# Mutating a nanobody against a Solanum ovule protein

The starting design is a 115-residue nanobody set against a putative ovule protein from Solanum, whose sequence here may be a single domain. Every structure and outcome below is a computer prediction, not a measurement.

Target: MVPKILSILQSFTLLYLFTATFASTEEANALLKWKATFKNQNNSLLASWTPSSNACRDWYGVICFNGRVNTLNITNSSVIGTLYDFPFSSLPFLKYLDLSMNNFSGTIPPEIGNLTNLVHLQLFNNKISGTIPPQIGH

Starting nanobody: QVQLQESGGGLVQPGGSLRLSCAASGSISDDYDLGWYRQPPGKQREWVATILRSGRLLYADSVKGRFAISRDNAKNTVYLQMNDLKPEDTAVYYCNAMAPGSDSWGQGTQVTVSS

Predicted structure:
């Protein structure tokens, strides 16, 4: 009884660690693909976003809850890019998104509606144009 | 959530040094990214330095080698040691603490580098 119970608890612990790592890696890879589209790749602040580091612990502006990205806040980080390749479908637990005070341009894609858990969105002081998609209302 | 208060600003000549302090009114845990930002006269606020939750230190290129960010968790305080100050470092300096769903800012402290 005791050895089987201990083995079961160890298995649950390993499953939690494996699940948390896998989910964080998937979200991290999606964010790295988005970062790769930025015009200014020599950004000292986002240099922390690397494949060899832990997104939940080592990436500026990325904060996790239960191993999933909860907050993405890179306000005033001198980013030059767009939202076209933002991983809207890969960050299902994102609640807080702040991209304000950068040089983001283009429009807000309707895919922003895929962020169904989003409760805080800041996009001011950028070069974004066009209309706000109705899908943003979640 | 936490309230932040900067101190240590003032008037200094070029080449001089200042140490800024940021006292937190609540507990700062290792779950916070802690940072310093500055707003030069007539310009937008810009990033200066950050301590990530992992303890990794990040600096803007304009301050690397001159500024050092540190923290003292027992005192709930973040520091910015500023050496070899230049007129371009003149700004209001702000302390920041970021956690899940939380983004706290101090009131700012003025640093003026002038002869």
């Amino acid at each position: 009884m005791v050895p089987k119970i201990l083995s079961i608890l160890q298995s649950f612990t390993l499953l939690y660690l494996f699940t948390a790592t896998f989910a964080s890696t998937e979200e991290a890879n999606a964010l790295l693909k988005w970062k790769a589209t930025f015009k200014n790749q020599n950004n000292s602040l986002l240099a922390s976003w690397t494949p060899s580091s832990n997104a939940c612990r080592d990436w500026y502006g990325v904060i996790c809850f239960n191993g999933r990205v909860n907050t993405l806040n890179i306000t005033n980080s001198s980013v030059i890019g767009t939202l076209y390749d933002f991983p809207f479908s890969s960050l299902p637990f994102l609640k807080y998104l702040d991209l304000s005070m950068n040089n983001f341009s283009g429009t807000i894609p309707p895919e922003i509606g895929n962020l169904t858990n989003l409760v805080h969105l800041q996009l001011f002081n950028n070069k974004i144009s066009g209309t706000i998609p109705p899908q943003i209302g979640h | 959530q936490v309230q932040l208060q900067e101190s240590g600003g003032g008037l200094v000549q070029p080449g001089g040094s200042l140490r800024l302090s940021c006292a937190a009114s609540g507990s700062i845990s290792d779950d916070y990214d802690l940072g310093w930002y500055r707003q030069p006269p007539g310009k937008q606020r810009e990033w200066v330095a950050t301590i990530l939750r992992s303890g990794r230190l990040l600096y803007a290129d304009s301050v690397k080698g001159r500024f050092a960010i540190s923290r003292d968790n027992a005192k709930n305080t973040v520091y910015l040691q500023m050496n070899d100050l230049k007129p371009e470092d003149t700004a209001v300096y702000y302390c920041n603490a970021m956690a899940p769903g939380s983004d706290s800012w101090g009131q700012g402290t003025q640093v003026t580098v002038s002869s």

Residues are numbered sequentially along each chain, not by an antibody scheme. The nanobody's CDR2 lies along a target loop running from Cys56 to Gly61, while CDR3 covers the target's strand residues Ile63, Thr71 and Asn73. The framework joins in: its Tyr37 hydrogen-bonds to target Tyr60, and its Trp47 rests against target Ser44 and Leu45.

Each round mutates the template, meaning the best design so far, and is compared with it. Mutated residues always belong to the nanobody.

## Round 1: Asp33 to Phe

This CDR1 mutation is predicted to boost binding. The aspartate only grazes target Gly61, whereas the phenylalanine lies against Trp59, Tyr60, Val62 and Ile63. A broad, nonpolar ring plausibly suits this aromatic and aliphatic patch better than a small, charged group. CDR2 gives up a few contacts, including those with target Ser48, but Phe33 joins the template.

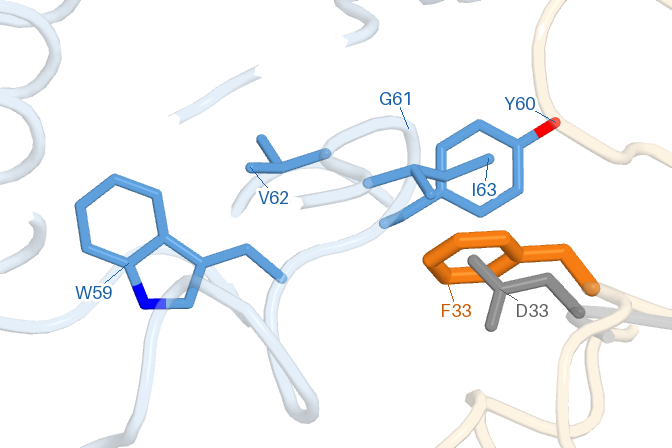
Asp33 to Phe beside target Trp59 through Ile63, with the old side chain in gray, the new one in orange and target residues in blue. These views use one predicted model apiece and draw its polar contacts as dashes; the description keeps to bonds found in a majority of the models.

## Round 2: Met98 to Leu and Pro100 to Ala

Together, these CDR3 mutations score above the template. Leu98 keeps methionine's contact with target Asn73 but not with Tyr60, and Ala100 only brushes Ile63, where proline sat snugly. The contacts do not explain the gain, and neither mutation can be credited alone. Both are carried forward.

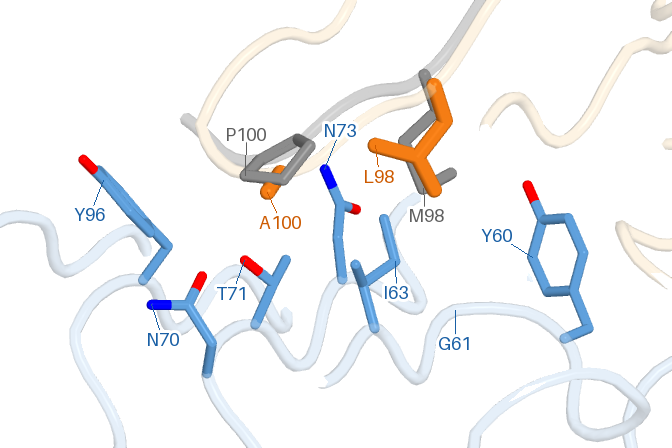
Met98 to Leu and Pro100 to Ala, near target Tyr60, Ile63, Thr71 and Asn73.

## Round 3: Leu98 to His

Histidine here is predicted to diminish binding. It adds hydrogen bonds to target Tyr60 and the backbone of Asn73, and neighboring CDR3 residues gain contacts too, so the contacts alone would suggest the opposite. One possibility is that burying a polar ring costs more in lost water interactions than the new bonds repay. Leu98 stays.

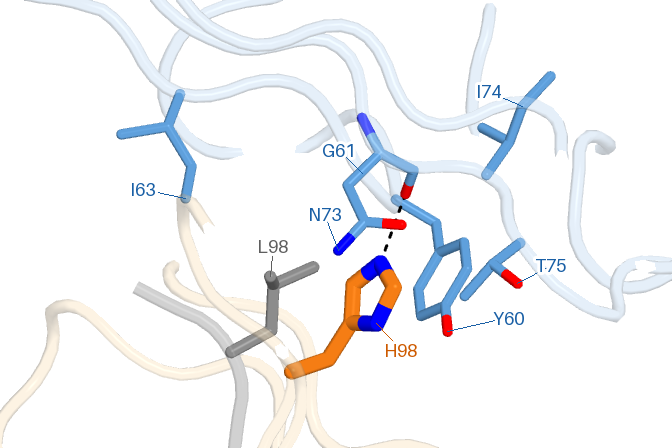
Leu98 to His, with target Tyr60, Ile63 and Asn73.

## Round 4: Phe33 to Leu and Leu52 to Phe

The pair scores far below the template. Leu33 retains only Tyr60 from the target patch that phenylalanine covered. In CDR2, Phe52 adds target Ser48 and Trp59 to leucine's contacts with Asp58 and Tyr60, while nanobody Thr50 loses touch with Tyr60. Uncovering the patch and crowding CDR2 could both contribute, and neither mutation is kept.

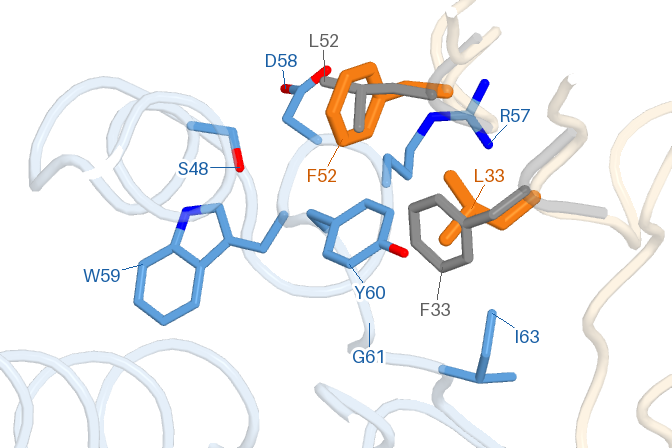
Phe33 to Leu and Leu52 to Phe, around target Ser48, Asp58, Trp59 and Tyr60.

## Round 5: Thr50 to Ile and Ala99 to Val

Predicted binding diminishes with these two mutations. Ile50 meets target Tyr60 as threonine did, and Val99 is as marginal to Ile63 as alanine was. Elsewhere, nanobody Asp103 loses its hydrogen bond to target Asn73, but the contacts offer no clear cause. The template stands.

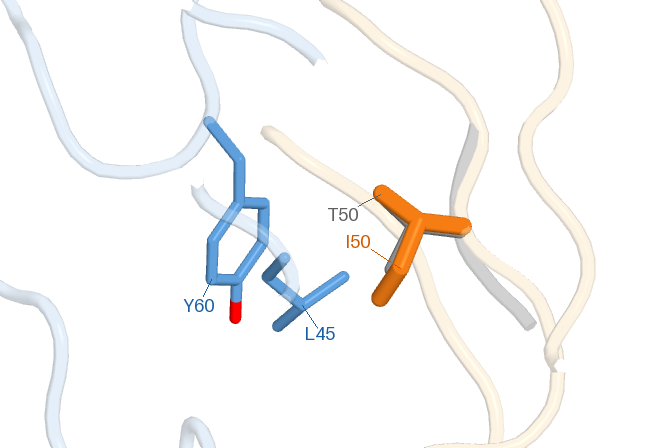
Thr50 to Ile, with target Leu45 and Tyr60.

## Round 6: Leu52 to Phe and Ser54 to Glu

This combination lands far below the template, and the model cannot place the nanobody reliably, so there are no new contacts to read. In the template, Leu52 rests against target Asp58 and Tyr60, and Ser54 hydrogen-bonds to Asp58 and the Arg57 backbone. Glutamate could repel Asp58, though its effect cannot be separated from that of Phe52. Both are dropped.

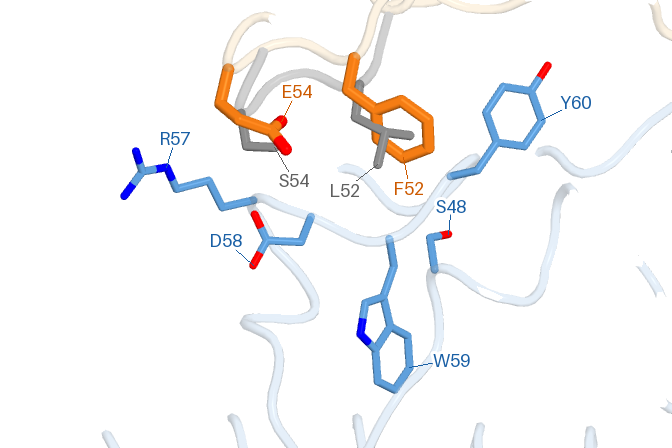
Leu52 to Phe and Ser54 to Glu, by target Arg57, Asp58, Trp59 and Tyr60.

## Round 7: Arg53 to Leu

Leucine leaves predicted binding about the same. It gives up arginine's hydrogen bond to the target Cys56 backbone and its contact with Ile63, but preserves the bonds from its own backbone to Arg57. This position may therefore contribute mostly through its main chain. The template keeps Arg53.

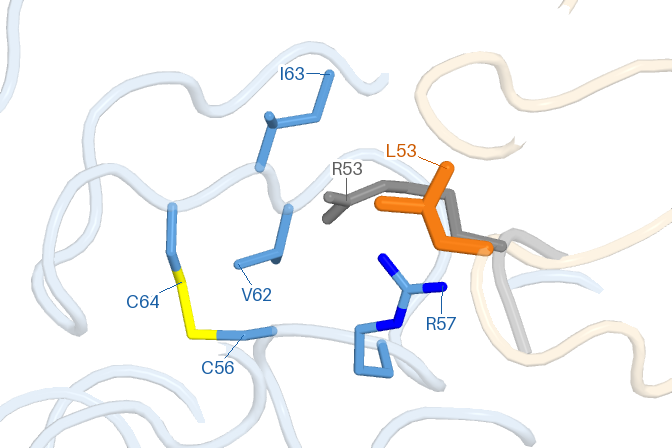
Arg53 to Leu, near target Cys56, Arg57 and Ile63.

## Round 8: Phe33 to Val and Gly101 to Ile

These mutations are predicted to diminish binding sharply, and no dependable arrangement of the complex emerges. Valine is probably too short to span target Trp59 through Ile63 as phenylalanine does. Isoleucine also adds bulk where glycine skims target Thr71 and Tyr96, so either change could be responsible. Neither is retained.

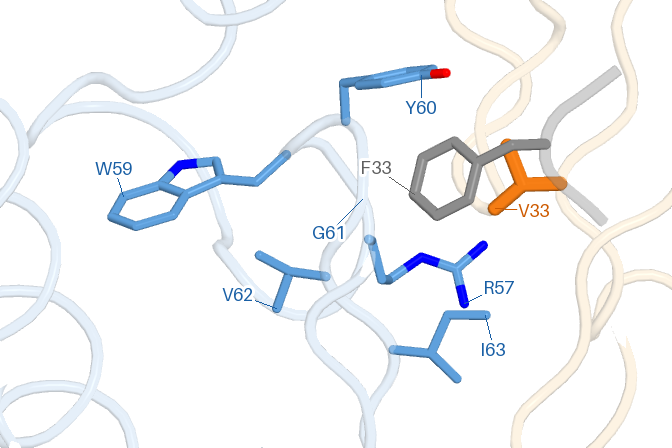
Phe33 to Val, facing target Trp59 through Ile63.

## Round 9: Asp103 to Thr

Threonine at this CDR3 position scores above the template. Aspartate hydrogen-bonds to target Asn73 but sits near another negative charge, the target's Asp98. Threonine keeps the bond without the charge, which likely relieves repulsion. Nanobody Tyr37 also gains a hydrogen bond to the target Asn76 backbone, and Thr103 enters the template.

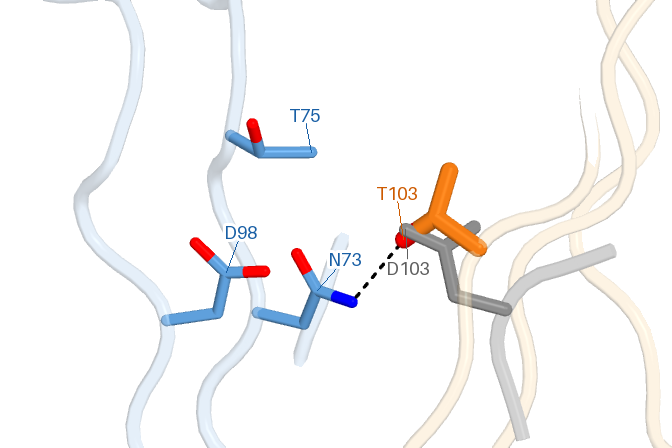
Asp103 to Thr, with target Asn73, Thr75 and Asp98.

## Round 10: Asp31 to Ala

The prediction is essentially unchanged. Both side chains make only glancing contact with target Ile63, so removing this CDR1 charge seems to matter little. Asp31 remains.

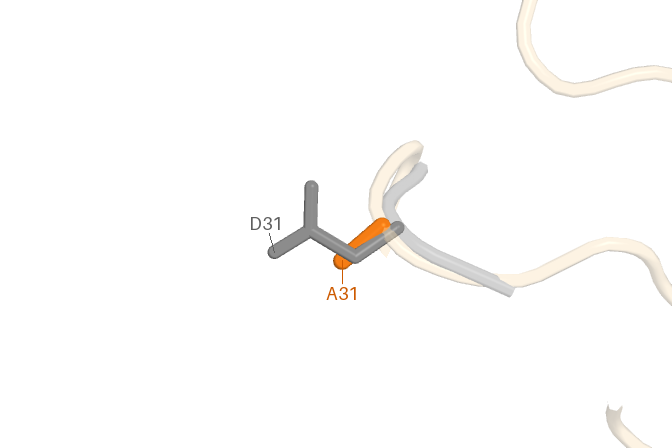
Asp31 to Ala, with no target residue close enough to be drawn.

## Round 11: Ser29 to Asn

Asparagine scores about level with the template. Neither residue makes lasting contact with the target from this part of CDR1, and Ser29 is left in place.

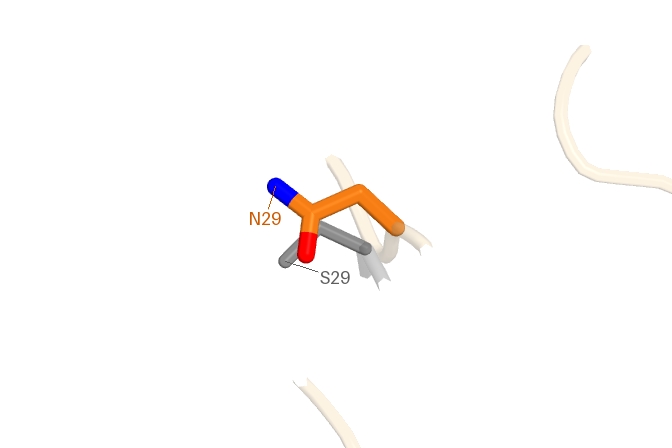
Ser29 to Asn, with no target residue near enough to show.

## Round 12: Phe33 to Leu and Leu98 to Lys

A large drop in predicted binding follows. Leu33 reaches only target Gly61, leaving the nonpolar patch without its ring. Lys98 still touches target Asn73 and hydrogen-bonds to Tyr60, but brings a charge that may be costly to bury. Hydrogen bonds from nanobody Tyr37 and Arg53 are lost as well. The damage cannot be apportioned, and both mutations are discarded.

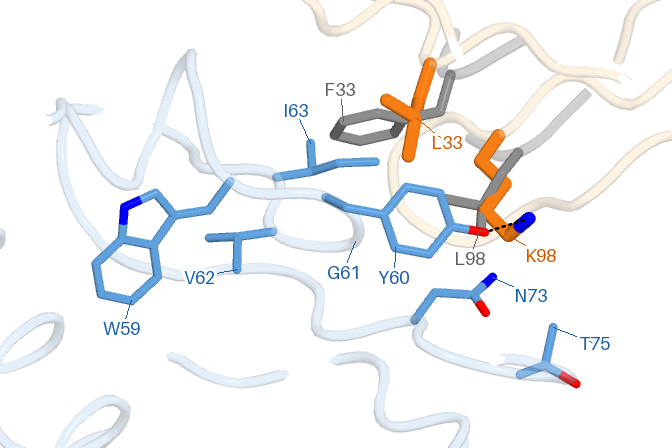
Phe33 to Leu and Leu98 to Lys, with target Trp59 through Ile63 and Asn73.

## Round 13: Leu57 to Ile

This swap makes no appreciable difference to predicted binding. Although it lies in CDR2, neither side chain engages the target consistently. The template keeps Leu57.

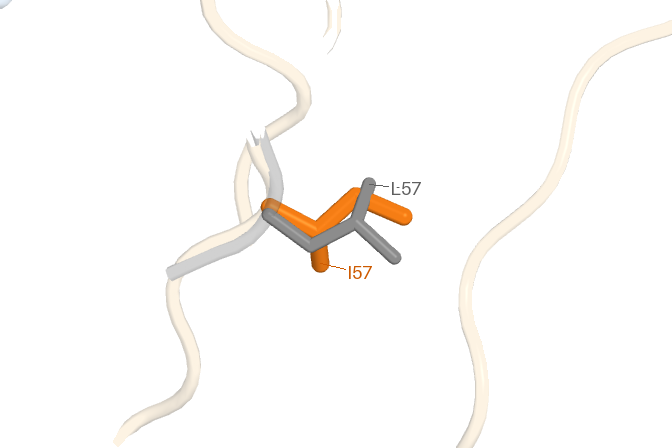
Leu57 to Ile, with no target residue within drawing range.

## Round 14: Ala100 to Asn

The mutant scores below the template. In the current template, alanine nestles against target Ile63, and asparagine trades that contact for a hydrogen bond to Thr71. A compact, nonpolar side chain appears to be the better partner for the isoleucine, so Ala100 stays.

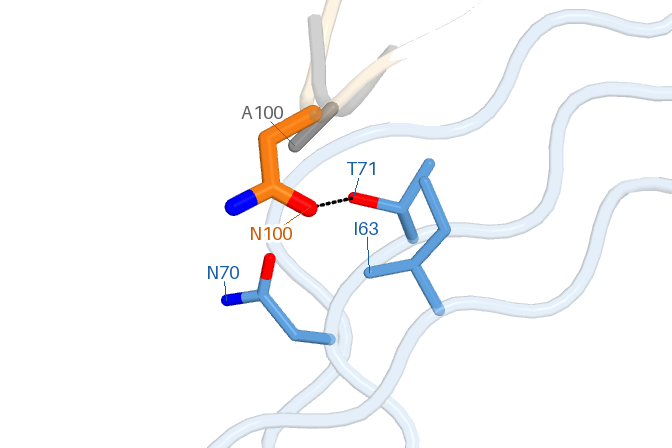
Ala100 to Asn, beside target Ile63, Asn70 and Thr71.

## Round 15: Phe33 to Asn

On its own, this mutation is predicted to diminish binding. The small, polar amide only skirts target Trp59, Tyr60 and Gly61, and no longer reaches Val62 or Ile63. Because nothing else is mutated, the result supports the importance of covering this patch. Phe33 is retained.

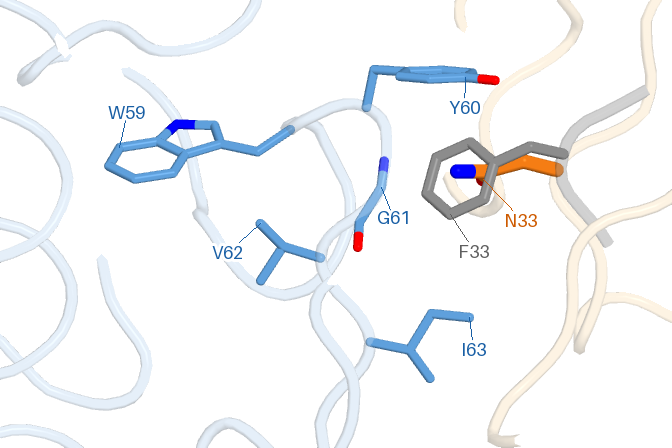
Phe33 to Asn, with target Trp59 through Ile63.

## Round 16: Thr50 to Ile and Leu52 to Phe

The double mutant falls far below the template. Ile50 newly reaches target Leu45 and Phe52 reaches Trp59, but nanobody Arg53 loses contacts with Cys56, Arg57 and Ile63. The added bulk may shift CDR2 along the target loop. Phe52 has now appeared in three large drops, which makes it a suspect, though it has never been tested alone. Neither mutation is adopted.

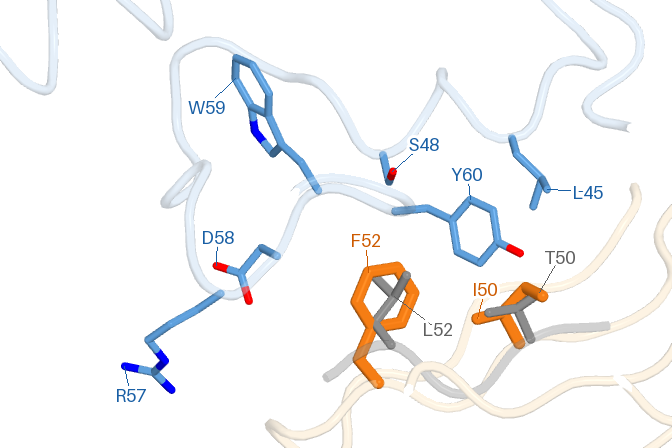
Thr50 to Ile and Leu52 to Phe, near target Leu45, Asp58, Trp59 and Tyr60.

## Round 17: Phe33 to Met

Methionine scores below the template. It is nonpolar, yet touches only Tyr60 of the target patch, and new CDR3 contacts with Ile63 and Thr71 do not compensate. Hydrophobicity alone seems insufficient, and the ring's broad, flat shape probably matters. Phe33 stays.

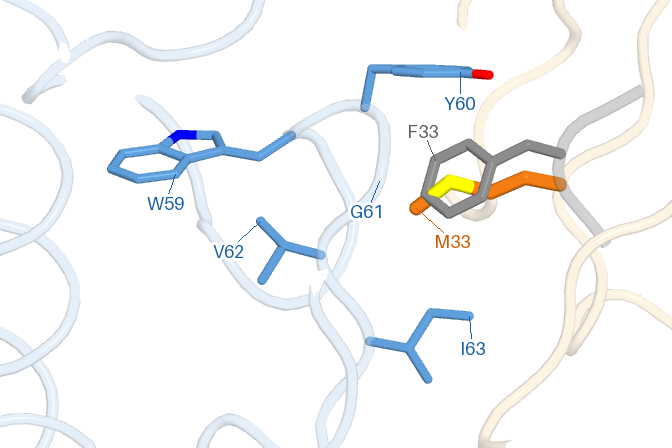
Phe33 to Met, opposite target Trp59 through Ile63.

## What this target wants

The best design is the template from round 9, carrying Asp33 to Phe, Met98 to Leu, Pro100 to Ala and Asp103 to Thr. It scores far above the start, with moderate confidence in the predicted interface.

Final nanobody: QVQLQESGGGLVQPGGSLRLSCAASGSISDDYFLGWYRQPPGKQREWVATILRSGRLLYADSVKGRFAISRDNAKNTVYLQMNDLKPEDTAVYYCNALAAGSTSWGQGTQVTVSS

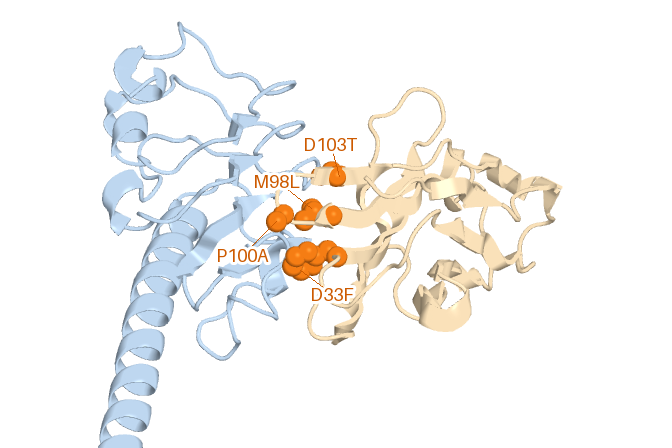
The whole final complex, with the target in pale blue, the nanobody in pale orange and side chains that differ from the start as orange spheres.

Above all, the predictions favor an aromatic ring at nanobody position 33, spread across target Trp59 through Ile63. In CDR3, they favor nonpolar leucine at 98 beside target Tyr60 and Asn73, small alanine at 100 against Ile63, and neutral threonine at 103, bonding to Asn73 without repelling target Asp98.

In CDR2, they favor keeping the modestly sized Thr50, Leu52 and Ser54 along target Arg57, Asp58 and Tyr60, though that evidence comes only from paired mutations. Framework Tyr37, Trp47 and Asp61 complete the interface but are untested. Positions 29, 31, 53 and 57 each tolerate the one substitution tried.

The predictions argue against smaller or more flexible side chains at 33, polar ones at 98 and 100, a negative charge at 103 and, more tentatively, extra bulk at 52. A new hydrogen bond is not enough by itself: on this surface, nonpolar fit and compatible charge appear to count for more.